Student: Which surface of the target does the binder cover?

Tutor: The target is MLP-like protein 423 from Proteaceae, possibly just one domain of it. The site consists mostly of strands, with a short stretch of loop, and the binder is an 80-residue helical minibinder. Structures and outcomes here are all computed, and no affinity is measured.

Student: Here is the target sequence: MAVTTGKLEIETEIQSPADKFFATYKNHANLFTKVSPDVFKNTEIIRGCGKSVNSVLHIKYAWGGHDALIAMEKIESIDDENKTLIKSFFEGDIGKMYKTYRLTMQAMSKGGKNSVKWSIEYEKVHEEVPAPTTYLDFIVKLAKDFDAHILKA

And here is the starting binder: MSEEEFKRMLEAKLEQLERELREVEERLARVPPGSPAARRLQGVIKKYRSRIGELKEDMEEYERTGDPELRRKLILLYGQ

In silico complex, binder last:
């Protein structure tokens, strides 16, 4: 009985206030190609406004030596009080490997320091699929790019 | 893509999702009720039901409107 589910976590320090990071990240559908143009080649809002629960986004991106990857995402929940946003990914290149793929972002402030905690919860389509560890590096880069974008404002 | 091919593409996707949902439901039946495994599988089931519901709503809207922009979006979402 092989394990096909798992969870990856990483926390990254940011210089921006947590509330500004969270507010800016909520608008990611309109910002990805501006903030990280080397990664995000095209984004399109398919359903909703892009900043609300049940918004669906179609993303064309480059990562890991591949320059034509497709991801579809849906915003599953937004918790403004705890600065937490949960997205799921489906279909596209992520859906070829994972039956479920859930990304949680939480922006935090503690003791004068700001950070973002990310987690990926997933179920593989079959046990030979690798854990999505390369997407931790993706997320770290994304956090740094969003932080830089906010600091330039 | 012809109208008939487009309609068949959506129907095939819906059938695929419904088949995958049944497979997860069968797995749920094999685990103890209320277990952590059962809660995980119920979460997966909820996601499949949401995707199926959204696809059905989109298919109904396209049948009613014939909106070429909706057709384009559905090809983007499901045309793999």
């Amino acid at each position: 009985m092989a394990v096909t589910t798992g969870k990856l976590e990483i926390e990254t320090e940011i210089q921006s206030p947590a509330d500004k990071f969270f507010a800016t990240y909520k608008n990611h559908a309109n910002l990805f190609t501006k903030v990280s143009p080397d990664v995000f080649k095209n984004t399109e809002i398919i359903r909703g406004c892009g900043k609300s629960v049940n918004s669906v986004l179609h993303i064309k991106y480059a990562w890991g030596g591949h320059d034509a990857l497709i991801a579809m995402e849906k915003i599953e929940s937004i918790d403004d009080e705890n600065k937490t946003l949960i997205k799921s990914f489906f279909e596209g290149d992520i859906g070829k490997m994972y039956k479920t793929y859930r990304l949680t972002m939480q922006a935090m402030s503690k003791g004068g320091k700001n950070s973002v905690k990310w987690s990926i919860e997933y179920e593989k389509v079959h046990e030979e699929v690798p854990a999505p560890t390369t997407y931790l590096d993706f997320i770290v880069k994304l956090a740094k790019d969003f932080d830089a974008h906010i600091l330039k404002a | 893509m012809s109208e008939e091919e487009f309609k068949r593409m959506l129907e095939a996707k819906l059938e695929q999702l419904e088949r995958e949902l049944r497979e997860v439901e069968e797995r749920l039946a094999r685990v103890p009720p209320g277990s952590p495994a059962a809660r995980r599988l119920q979460g997966v089931i909820k996601k499949y039901r949401s995707r199926i519901g959204e696809l059905k709503e989109d298919m109904e809207e396209y049948e009613r409107t014939g909106d070429p922009e909706l057709r384009r979006k559905l090809i983007l979402l499901y045309g793999q």

The first step is p.Arg51His, in the binder's second helix. What does the arginine touch?

Tutor: That is unknown, because the starting design cannot be placed reliably on the target. The substitution is computed to be unfavorable. The histidine variant has no dependable placement either, so contacts offer no explanation.

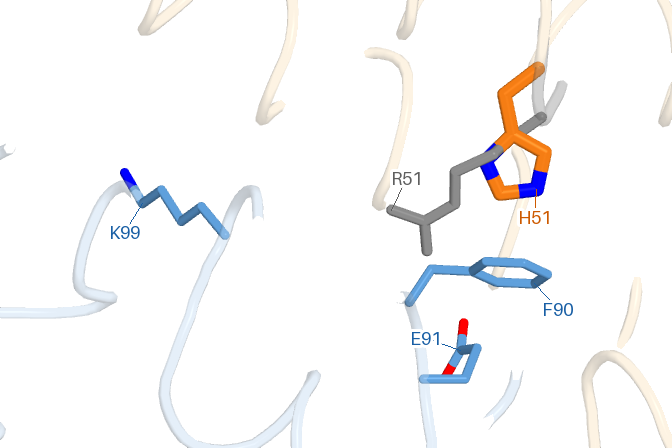
The p.Arg51His substitution near target Phe90, Glu91 and Lys99, with the old side chain gray, the new one orange and target residues blue. These views use one predicted model apiece and draw its polar contacts as dashes; some don't hold up in repeat predictions, and the text doesn't count them.

Student: What about p.Lys47Glu, in the same helix?

Tutor: The lysine's partners are likewise unknown. The calculation favors this substitution, and the variant becomes the working design. The binder now settles into a credible position, with its Glu47 against target Thr100. Target Arg102 is nearby, so a negative charge may suit this spot better than a positive one.

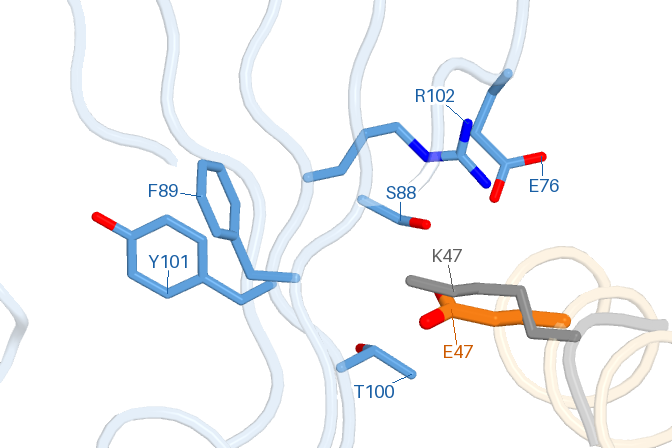
The p.Lys47Glu substitution with target Glu76, Thr100 and Arg102 among the residues drawn.

Student: How does p.Leu77Tyr fare, in the third helix?

Tutor: The leucine rests on a hydrophobic patch formed by target Ile46, Met72 and Phe90. Tyrosine is computed to be strongly unfavorable. The binder's placement becomes uncertain, perhaps because a rigid ring fits the patch less well than a branched aliphatic chain.

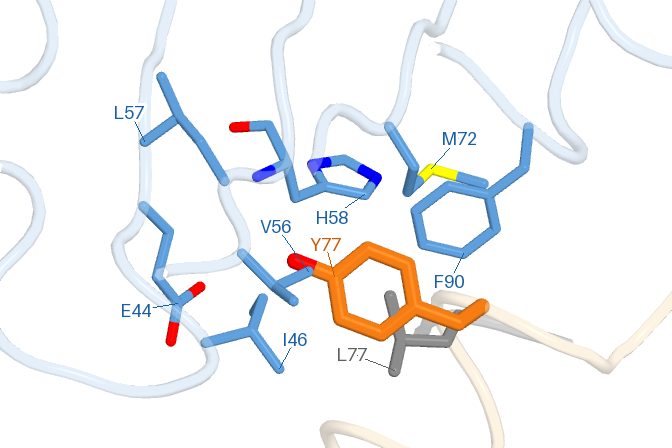
The p.Leu77Tyr substitution overlaid on the working design's pose, near target Ile46, Met72 and Phe90.

Student: And p.Arg72Lys, also in the third helix?

Tutor: Binder Arg72 forms a salt bridge with target Glu44. The substitution is strongly disfavored by the calculation, and no reliable pose remains. Lysine keeps the charge, which suggests that arginine's reach or its forked hydrogen-bonding tip matters too.

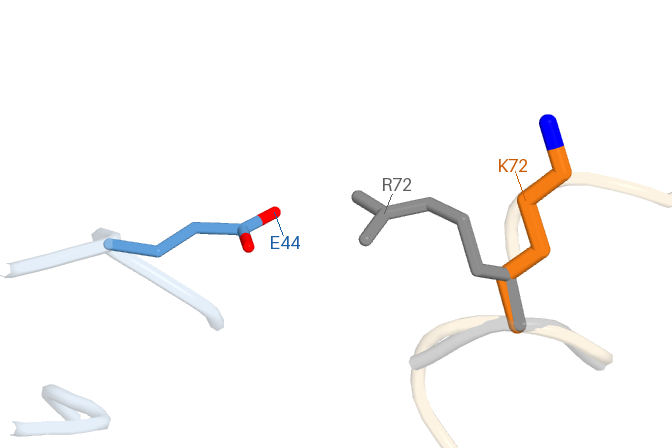
The p.Arg72Lys substitution overlaid on the working design's pose, beside target Glu44.

Student: What happens with p.Leu76Thr?

Tutor: This third-helix leucine lies against target His58. Threonine is computed to be very unfavorable, leaving the binder without a clear position. Being shorter, more polar and less suited to helices, it probably covers the histidine ring poorly.

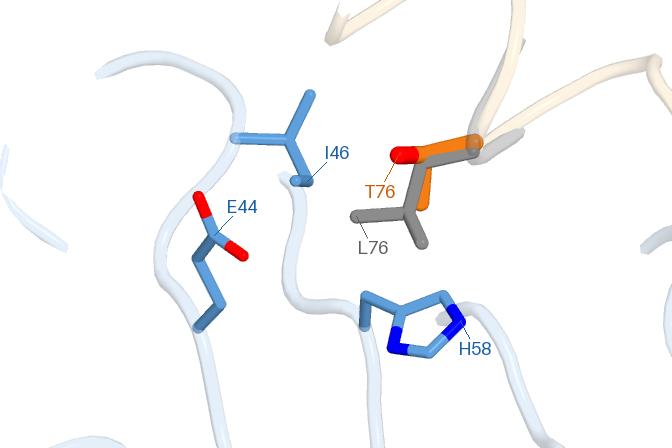
The p.Leu76Thr substitution overlaid on the working design's pose, near target Glu44, Ile46 and His58.

Student: What does p.Lys13Arg do in the first helix?

Tutor: The lysine leans on Glu91, in a target loop, and pairs with its charge. The calculation strongly disfavors arginine. The docking becomes unreliable, and the contacts don't say why, though the bulkier tip may fit badly.

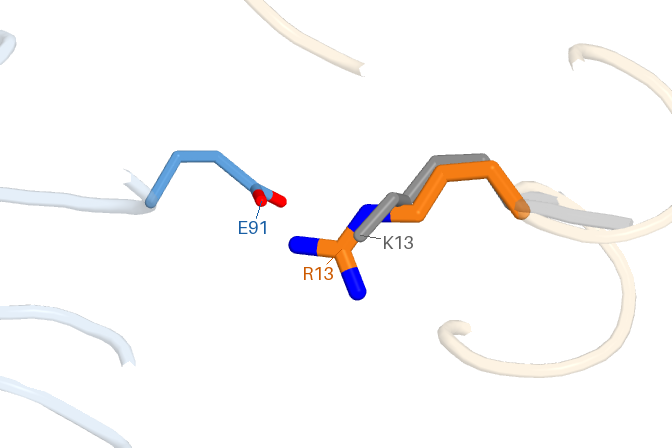
The p.Lys13Arg substitution overlaid on the working design's pose, beside target Glu91.

Student: And p.Tyr78Gln, near the end of the third helix?

Tutor: The tyrosine also rests against target Glu91. This step is computed to be highly unfavorable, with no trustworthy placement afterward. Glutamine presumably cannot supply the broad, flat surface that the ring presents to the loop.

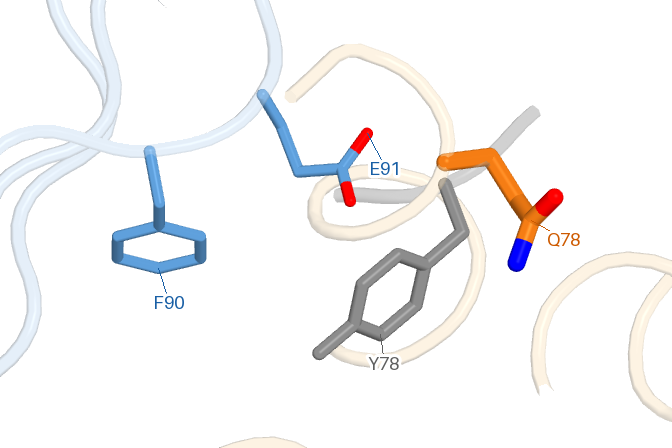
The p.Tyr78Gln substitution overlaid on the working design's pose, near target Phe90 and Glu91.

Student: How about p.Val44Leu, in the second helix?

Tutor: Binder Val44 touches target Thr100. Leucine is favored by the calculation and joins Glu47 in the working design. It keeps the Thr100 contact while its neighbors rearrange. Binder Glu47 moves from target Thr100 to Glu76, binder Arg51 pairs with target Glu91, and binder Glu54 meets target Arg47. Binder Arg27 loses a hydrogen bond to target Thr4, and binder Tyr48 leaves target Lys99. The longer, more helix-friendly side chain may seat this helix better.

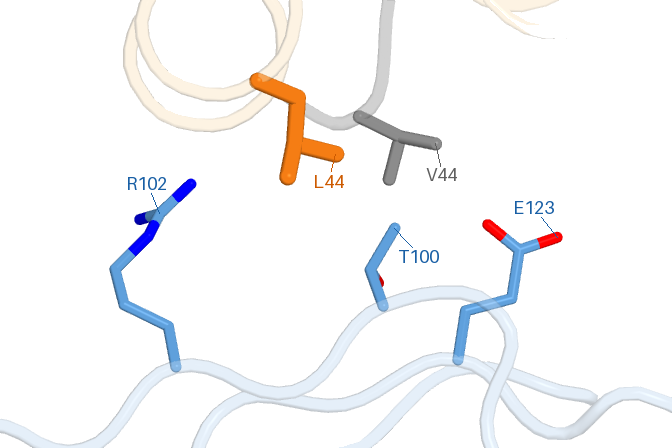
The p.Val44Leu substitution near target Thr100, Arg102 and Glu123.

Student: What about its neighbor, with p.Gly43Val?

Tutor: The glycine only grazes target Arg102. Valine is computed to be strongly favorable and is carried into the working design. Yet it too only grazes Arg102, while binder Arg40 loses contact with target Thr5 and the bridge from binder Arg51 to target Glu91 opens. The contacts don't explain the gain. Replacing a flexible glycine may steady the helix.

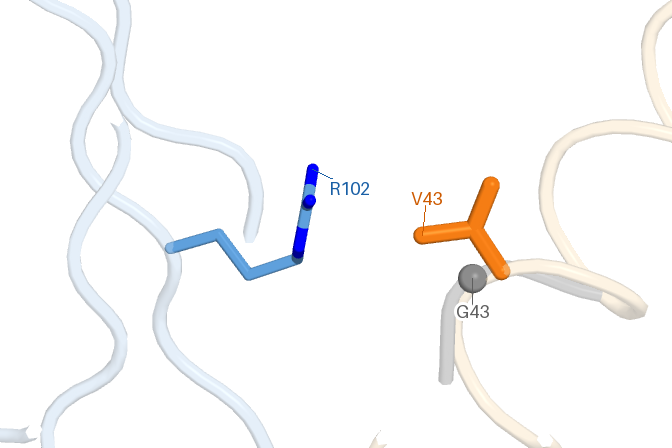
The p.Gly43Val substitution beside target Arg102.

Student: What does p.Leu77Ala do?

Tutor: The leucine still sits on target Ile46, Met72 and Phe90. Alanine is heavily disfavored by the calculation, and the pose becomes doubtful. A lone methyl group probably leaves the patch uncovered, so the position seems to need a close fit.

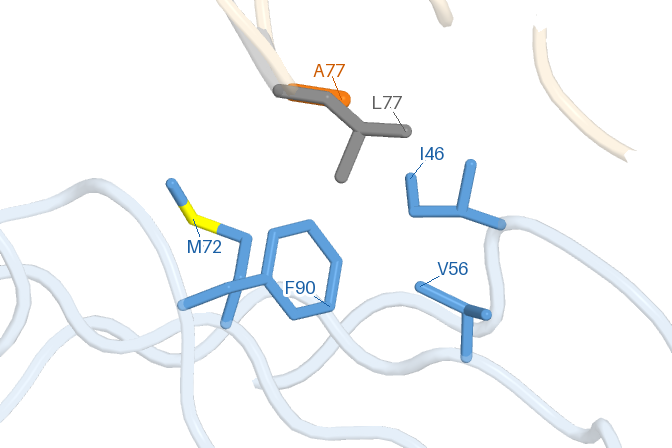
The p.Leu77Ala substitution overlaid on the working design's pose, near target Ile46, Val56, Met72 and Phe90.

Student: And p.Arg72His?

Tutor: This replaces the arginine paired with target Glu44. It is computed to be strongly unfavorable. Histidine hardly reaches Glu44, and the salt bridge is gone. Binder Glu69 also moves away from the like charge of Glu44, evidently without compensating. Together with lysine, this points to a need for arginine's length and geometry as well as its charge.

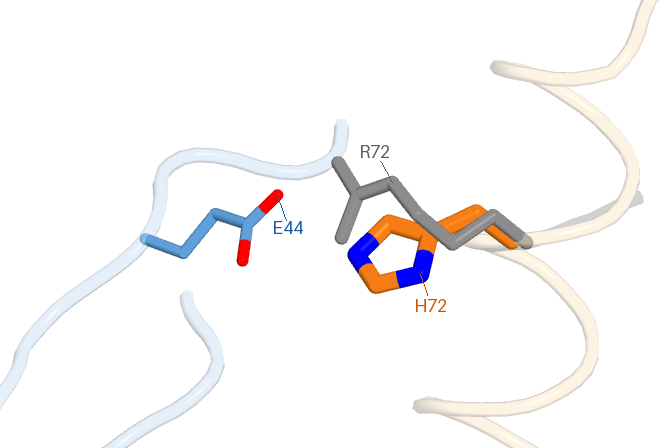
The p.Arg72His substitution beside target Glu44.

Student: How does p.Glu23Asp fare, in the first helix?

Tutor: The glutamate makes a salt bridge with target Lys99. The substitution is computed to be essentially neutral, and the working design keeps glutamate. The shorter aspartate has no persistent target contact, so this bridge appears to contribute little.

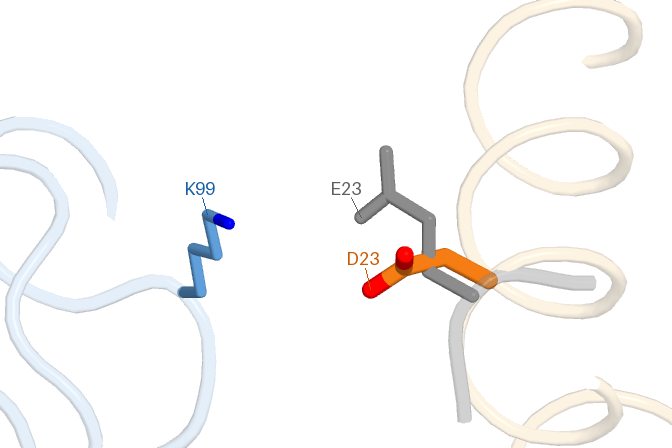
The p.Glu23Asp substitution beside target Lys99.

Student: What about p.Leu77Phe?

Tutor: Again the leucine starts on target Ile46, Met72 and Phe90. The calculation strongly disfavors phenylalanine, and cannot place the variant with confidence. This ring has no hydroxyl, which suggests that shape matters here beyond hydrophobicity.

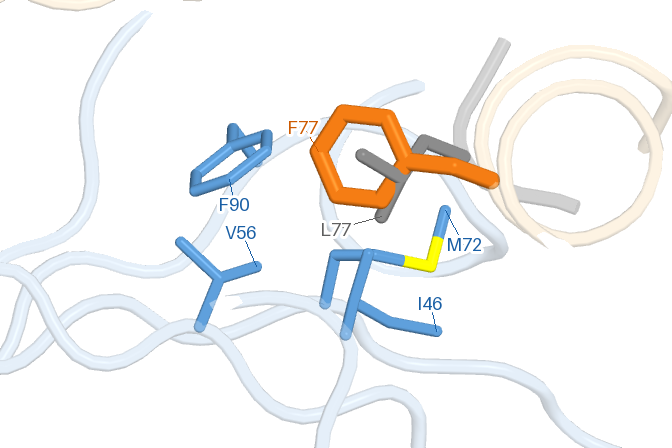
The p.Leu77Phe substitution near target Ile46, Val56, Met72 and Phe90.

Student: And p.Leu77Tyr, now that the binder carries Val43 and Leu44?

Tutor: It replaces the same leucine on the same patch, and is again computed to be strongly unfavorable. This time there is a pose. Tyrosine touches all three of leucine's partners plus target Val56, binder Leu76 reaches target Ile46, and binder Arg51 pairs with target Glu91. However, binder Lys13 and Tyr78 lose their close contact with Glu91, and binder Glu23 loses its bridge to target Lys99. The ring seems to be accommodated only by shifting the binder.

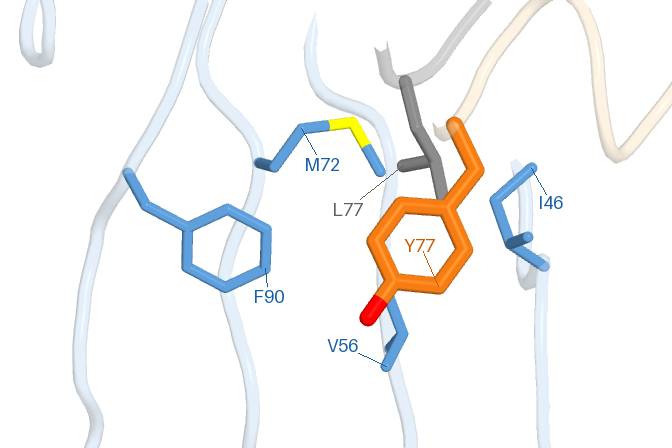
The p.Leu77Tyr substitution near target Ile46, Val56, Met72 and Phe90.

Student: What happens with p.Glu54Pro, in the second helix?

Tutor: The glutamate lies against target Arg47 and forms a salt bridge with target Lys74. Proline is disfavored by the calculation. It still touches Arg47 but cannot pair with Lys74. Binder Leu77 slips off target Met72, while binder Arg51 pairs with target Glu91. Both the lost charge and proline's tendency to bend a helix could contribute.

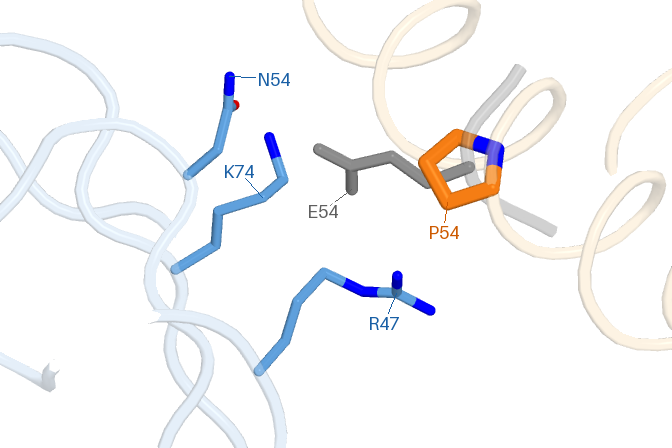
The p.Glu54Pro substitution near target Arg47, Asn54 and Lys74.

Student: And p.Lys73Phe, in the third helix?

Tutor: The lysine rests on target Ile46. Phenylalanine is computed to be very unfavorable. It keeps that contact, binder Val43 closes on target Arg102, and binder Arg51 pairs with target Glu91. But binder Glu54 leaves target Arg47, binder Leu77 leaves target Met72, and binder Glu69 moves away from target Glu44. The stiff ring may displace the helix where a flexible lysine can adapt.

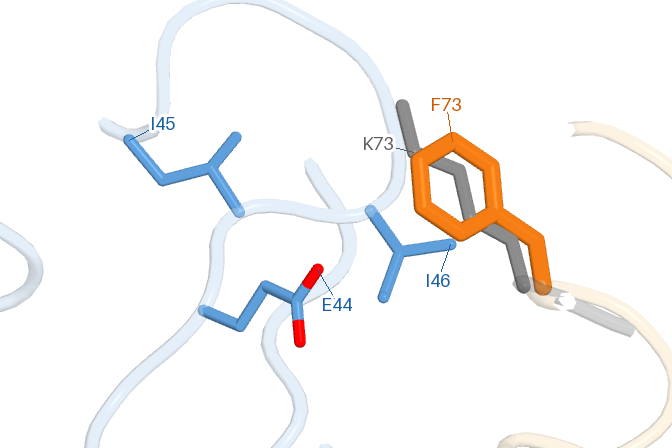
The p.Lys73Phe substitution near target Glu44, Ile45 and Ile46.

Student: Which design comes out best overall?

Tutor: The one carrying p.Lys47Glu, p.Val44Leu and p.Gly43Val. It is computed to be far more favorable than the start, with a confidently predicted interface. Its sequence is: MSEEEFKRMLEAKLEQLERELREVEERLARVPPGSPAARRLQVLIKEYRSRIGELKEDMEEYERTGDPELRRKLILLYGQ

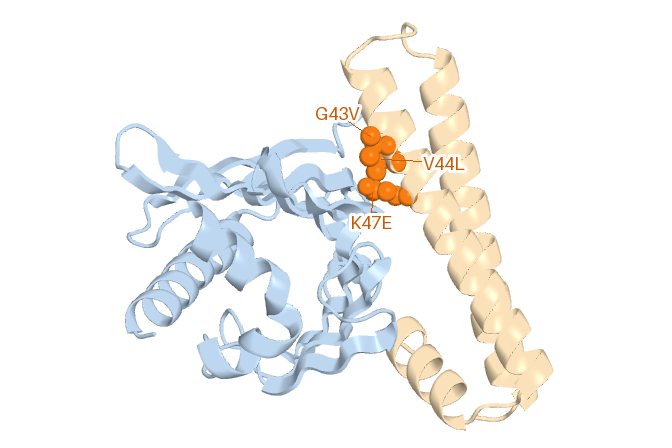
The final complex, with the target pale blue, the binder pale orange and side chains that differ from the start as orange spheres.

Student: So what does this target want from a binder?

Tutor: The predictions favor leucine at binder position 77, on target Ile46, Met72 and Phe90, over both alanine and aromatic rings. Around it they favor binder Lys73 on target Ile46, binder Leu76 on target His58, and binder Tyr78 against target Phe90 and Glu91.

Among charged contacts, they favor arginine at binder 72 for target Glu44, lysine at binder 13 for target Glu91, and glutamate at binder 54 for target Lys74. Binder 23 tolerates a shorter acid.

In the second helix, they favor valine over glycine at 43, leucine at 44 against target Thr100, and glutamate at 47, which ends up paired with target Arg102 despite lying near target Glu76. Binder Arg51 ends up on target Phe90, though its comparison with histidine comes only from the unplaced starting design.

They argue against rings at binder 73 and 77, shorter polar side chains at 76 and 78, proline at 54, and treating lysine and arginine as interchangeable. Extra contacts are no guarantee either, since the bridge from binder Arg51 to target Glu91 reappears in several disfavored variants.